Student: The target is a four helix bundle protein from Deltaproteobacteria bacterium RBG_16_71_12: MHHDDTRIYTKSLDLLSLCGDVIERMPPAYAFLSDQLRRASSSVTLNFSEGCGRTSKADRARFFMMARGSAKEVAAILDVGHRFRIVRDDERERGRDLCDHLAAMLYRFH

The starting nanobody, numbered sequentially along its chain, is: QVQLVESGGGLVQAGGSLRLSCAASGSISSISVFGWYRQAPGKQRELVATIHSPGSTNYADSVKGRFTISRDNAKNTVYLQMNSLKPEDTAVYYCRHIALERFGLYLYWGQGTQVTVSS

Tutor: All the structures and binding effects discussed here are predicted, not measured.

Student: What do L100I and F103G do in the binder's CDR3?

Tutor: They are predicted to improve binding greatly, and become the reference. Ile100 meets the same target patch as leucine: Leu16, Ser42, Thr45 and Leu46. Phe103 had no stable contact, while Gly103 grazes target Arg38 and Arg39. Binder Leu105 gains a backbone-to-backbone hydrogen bond with target Arg38, and binder Arg96 trades its salt bridge to target Glu24 for a bond to Ser17's backbone. Glycine may let the loop settle closer, but neither change is tested alone.

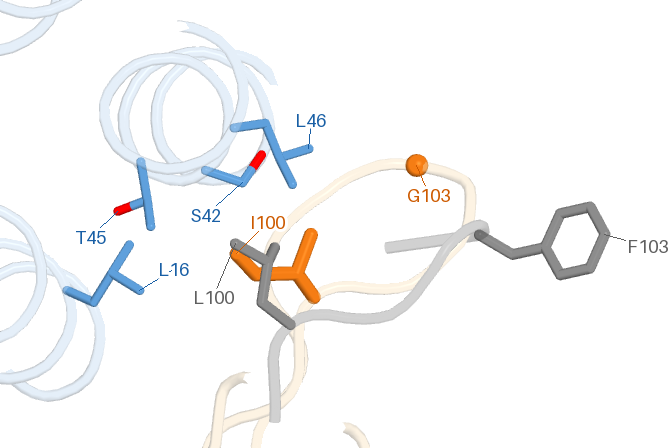
L100I and F103G near target Leu16, Ser42, Thr45 and Leu46, with old side chains gray, new ones orange and target residues blue. Only one of the repeated predictions is pictured each time, with dashes for its possible hydrogen bonds; some don't hold up in repeat predictions, and the text doesn't count them.

Student: What about V33L in CDR1, with I100T?

Tutor: Predicted affinity falls sharply. Leu33 reaches target Leu16 as well as Leu13, but Thr100 loses the contact with target Thr45. A smaller, polar side chain plausibly suits the patch's leucines less well, though crowding by Leu33 could also contribute.

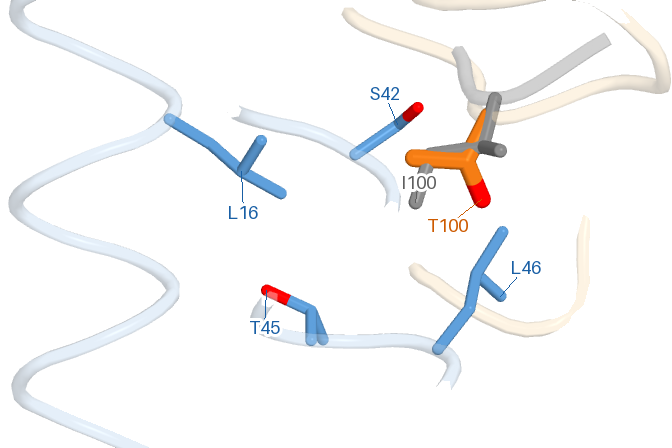
I100T beside target Leu16, Ser42, Thr45 and Leu46.

Student: And P54V in CDR2, with L105V?

Tutor: This pair ranks worse than the reference. Val54 gains contact with target Tyr9. Val105 picks up target Ser42 but loses Cys19 and the backbone-to-backbone bond with Arg38, so valine may be too short to anchor the loop as well.

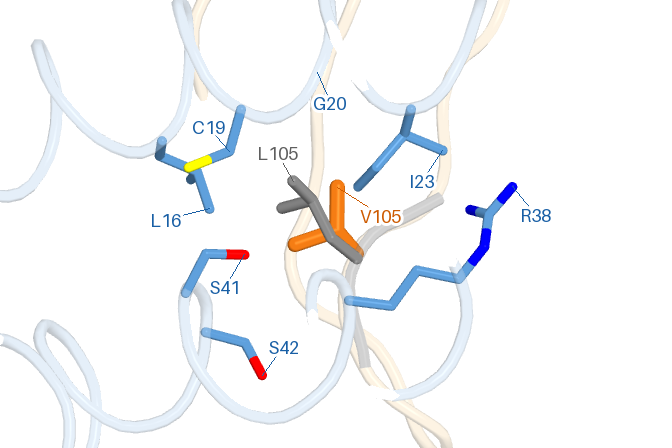
L105V among target Leu16, Cys19, Arg38 and Ser42.

Student: The next step combines I98S, I100L, L105S and Y106F.

Tutor: That is predicted to destabilize the complex severely, leaving no reliable pose to inspect. In the reference, binder Leu105 lies against target Leu16, Cys19 and Arg38, and binder Ile98 skims Leu16. Two serines remove much of that hydrophobic surface, a likely cost that cannot be separated from the other changes.

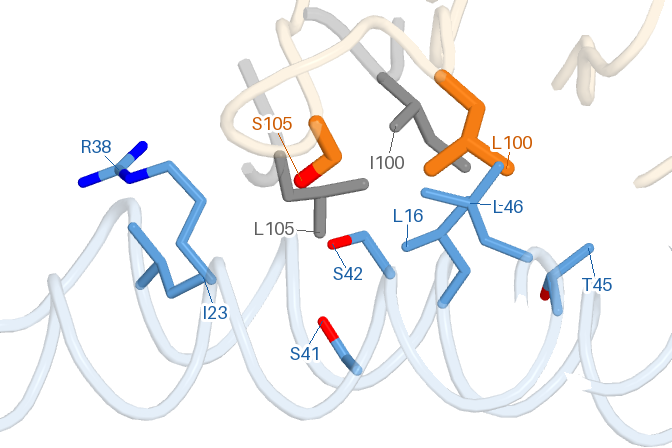
I100L and L105S near target Leu16, Arg38, Ser42 and Leu46.

Student: How do I31L and I98R fare?

Tutor: The variant is predicted to bind far more weakly, and its placement is uncertain. Binder Ile31 rested against target Thr45, while Ile98 sat close to target Leu16, Ser17 and Gly20. A long, charged arginine may not fit so near the helix.

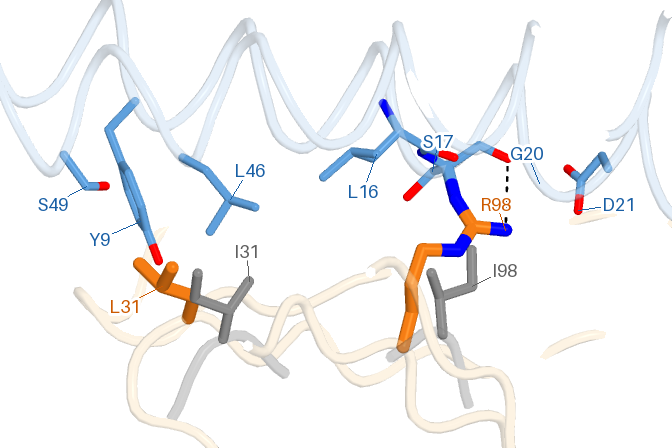
I98R and I31L near target Tyr9, Leu16, Ser17 and Gly20.

Student: What happens with V33A, S53A, P54K and L107R?

Tutor: They rank far worse, with no dependable docking. Binder Val33 covered target Leu13 and binder Leu107 covered target Gly20, whereas positions 53 and 54 had no lasting contacts. Glycine leaves a flat spot on a helix, which leucine may fill better than arginine, but the cause is unresolved.

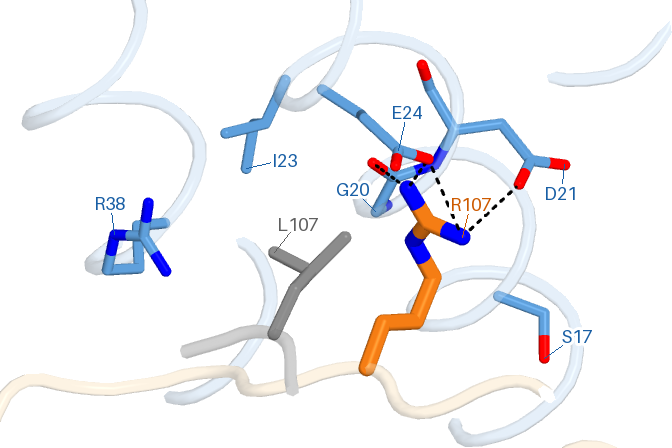
L107R near target Gly20, Asp21, Ile23 and Glu24.

Student: And I98V with G103D?

Tutor: Predicted binding is essentially unchanged, so the reference stays. Val98 keeps only a light touch on target Leu16. Asp103 grazes target Arg38 and Arg39 as glycine did, forming no salt bridge despite its opposite charge.

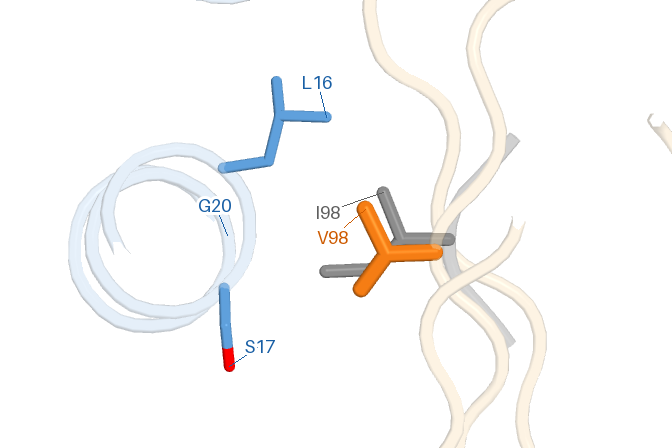
I98V beside target Leu16, Ser17 and Gly20.

Student: What do S56R and N58F do in CDR2?

Tutor: They are predicted to impair binding. Serine only brushed target Thr10, while Arg56 leans on it and forms a salt bridge with Asp14. Phe58, however, loses asparagine's hydrogen bond to target Asp14 and merely skims Arg94. The new bridge apparently does not offset the pair's costs.

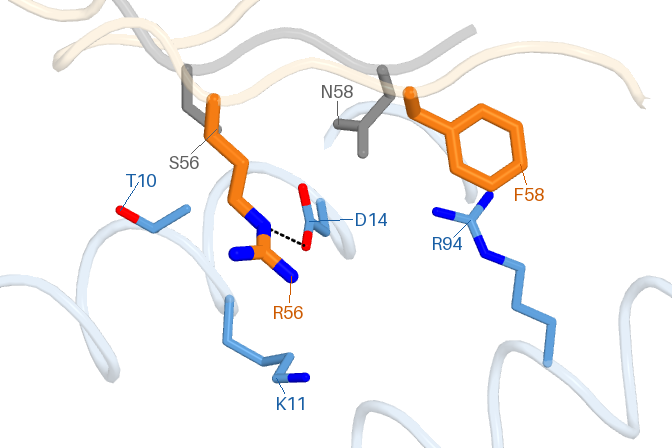
S56R and N58F near target Thr10, Lys11, Asp14 and Arg94.

Student: Next come I31H and G104R.

Tutor: Predicted affinity rises, and this becomes the reference. His31 keeps isoleucine's contact with target Thr45 and also rests against Tyr9, hydrogen bonding to it. Where glycine made only glancing contacts, Arg104 forms a salt bridge with target Asp35 and lies along Arg38 and Arg39, despite their like charge. Binder Gly103 gains a backbone bond to target Ser42. Either change could drive the gain.

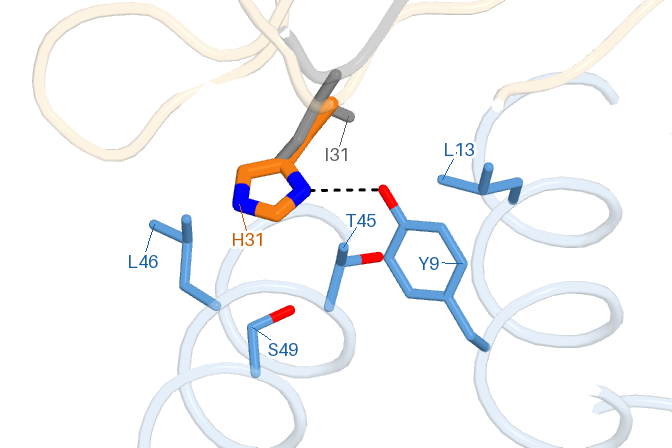
I31H near target Tyr9, Leu13 and Thr45.

Student: What about V33S with L107K?

Tutor: The complex is predicted to be much less stable, and no trustworthy pose emerges. The changes replace the hydrophobic side chains over target Leu13 and Gly20. This is the second large drop involving a positive charge at binder position 107, but position 33 changes both times too.

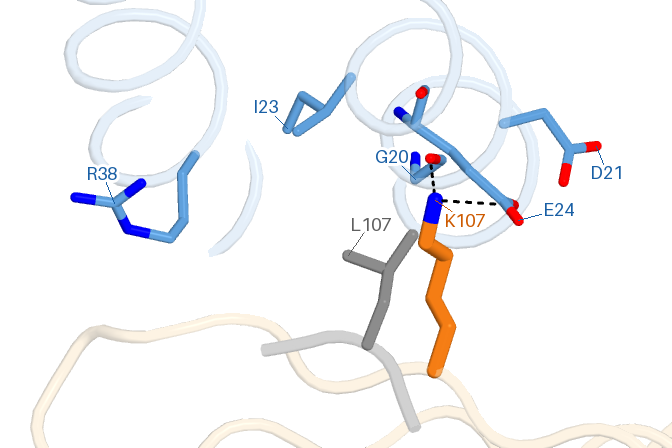
L107K near target Gly20, Asp21, Ile23 and Glu24.

Student: And H52Y, S53T, R104G and L107M together?

Tutor: They rank worse. Tyr52 keeps histidine's contacts with target Leu13 and Asp14 and adds Thr10, while Thr53 loses serine's faint contacts. Met107 reaches beyond target Gly20 to Ile23 and Glu24. But Gly104 gives up the bridge to target Asp35, and the bonds from binder Arg96 to target Ser17 and binder Gly103 to target Ser42 vanish. These polar losses may outweigh the added packing.

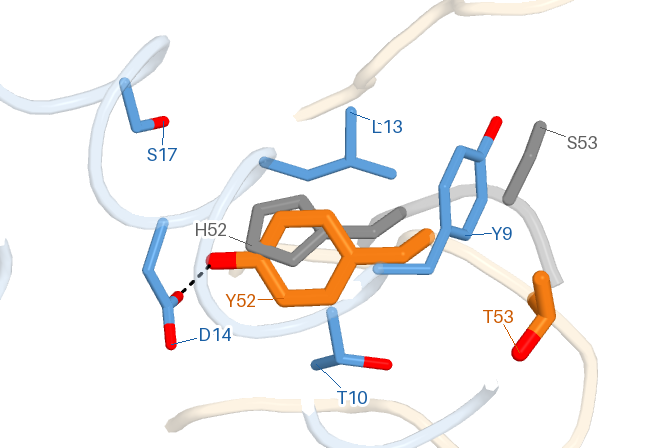
H52Y and S53T near target Tyr9, Thr10, Leu13 and Asp14.

Student: What follows from R96S, I100K, G103L and L105I?

Tutor: Predicted affinity drops steeply, and the binder's position becomes unclear. Serine cannot reproduce binder Arg96's salt bridge to target Asp21, and Lys100 brings a charge to the site beside target Leu16 and Leu46. Both are plausible causes, though neither is isolated.

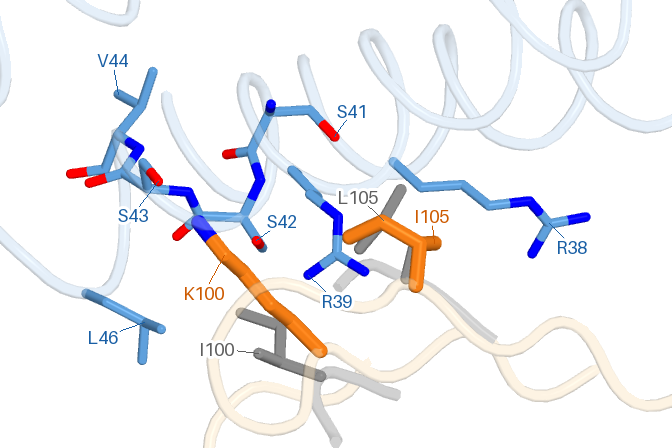
L105I and I100K, laid onto the earlier design's pose, near target Arg38, Ser42 and Leu46.

Student: How about H31R, R96I, I100L and G103E?

Tutor: This set also ranks far worse, without a credible pose. It replaces binder His31, which bonded to target Tyr9, and again removes binder Arg96, the partner of target Ser17 and Asp21. That shared loss suggests the arginine matters, although other changes accompany it each time.

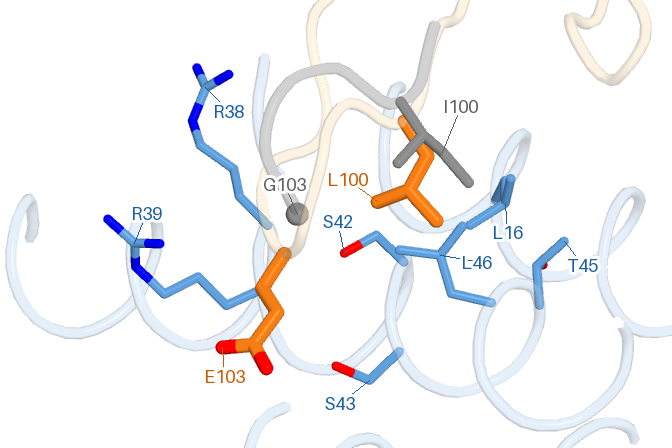
I100L and G103E, laid onto the earlier design's pose, near target Leu16, Arg39, Ser42 and Leu46.

Student: And S30H, T50V, L105I and L107V?

Tutor: They rank about level with the reference, which stays. His30 and Val50 remain marginal contacts. Ile105 preserves the backbone bonds to target Arg38 and adds Cys19 and Ile23, while Val107 covers target Gly20 and reaches Glu24. Binder Asn58 loses its bond to target Asp14. Positions 105 and 107 seem to tolerate these similar hydrophobic replacements.

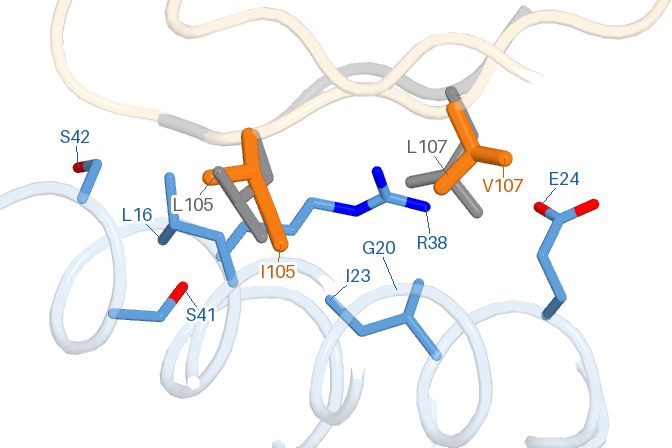
L105I and L107V near target Leu16, Gly20, Ile23, Glu24 and Arg38.

Student: What do S32Y and T57K do?

Tutor: Predicted affinity hardly moves, and neither is kept. Tyr32 just brushes target Leu13, where serine had no stable contact, and position 57 stays out of the interface. Elsewhere, binder Ser53 and Ser56 gain hydrogen bonds to target Tyr9 and Thr10, while those from binder Arg96 and Gly103 are lost, perhaps an even trade.

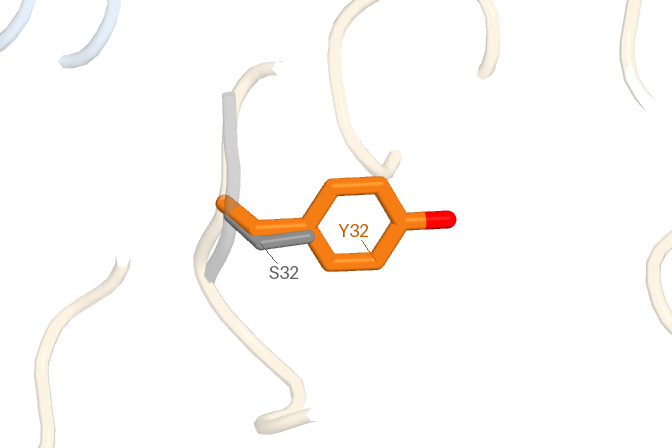
S32Y, with no target residue close enough to be drawn.

Student: What about S32Y with V33S, P54N and Y106A?

Tutor: This variant is predicted to bind more tightly and becomes the reference. Tyr32 now lies across target Leu13, Leu16 and Thr45. Ser33 exchanges valine's contact with Leu13 for a hydrogen bond to target Ser17. Asn54 stays against target Tyr9 and adds a bond to Thr10, while Ala106, like tyrosine, only skims target Arg38. The smaller residue at 33 may make room for Tyr32, which takes over covering Leu13. That would fit S32Y bringing no gain beside valine, and V33S appearing in a much poorer variant without the tyrosine.

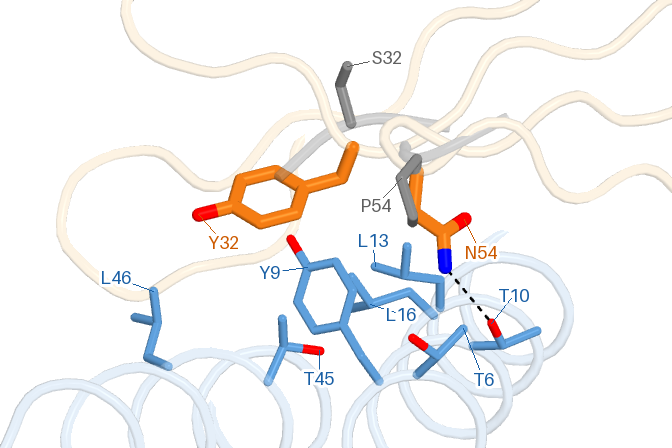
P54N and S32Y near target Tyr9, Thr10, Leu13, Leu16 and Thr45.

Student: Which design is best overall?

Tutor: That last one, which ranks far better than the start and has a confidently predicted interface. It carries I31H, S32Y, V33S, P54N, L100I, F103G, G104R and Y106A: QVQLVESGGGLVQAGGSLRLSCAASGSISSHYSFGWYRQAPGKQRELVATIHSNGSTNYADSVKGRFTISRDNAKNTVYLQMNSLKPEDTAVYYCRHIAIERGRLALYWGQGTQVTVSS

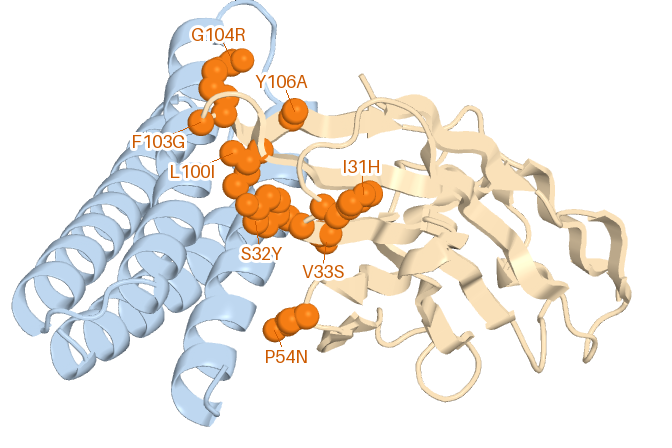
The final complex, with the target pale blue, the binder pale orange and side chains that differ from the start as orange spheres.

Student: So what does this target want from a binder?

Tutor: The predictions favor hydrophobic cover over target Leu13, Leu16, Cys19, Gly20 and Leu46. The binder supplies it with an aromatic Tyr32, paired with a small Ser33, and aliphatic side chains at 98, 100, 105 and 107. Leucine or isoleucine at 105 also keeps the backbone-to-backbone bond to target Arg38, beside a flexible Gly103.

Around that core, they favor polar partners for the target's acids: binder Arg104 for Asp35, Arg96 and framework Tyr37 for Asp21, His52 and Asn58 for Asp14, and framework Trp109 for Glu24. The framework pair is never varied, so its role rests on contacts alone.

They disfavor losing binder Arg96, placing charges at 98, 100 or 107, putting serine at 98 or 105 or threonine at 100, and shortening 105 to valine. Every step combines changes, so these preferences are inferences that may depend on the neighboring residues.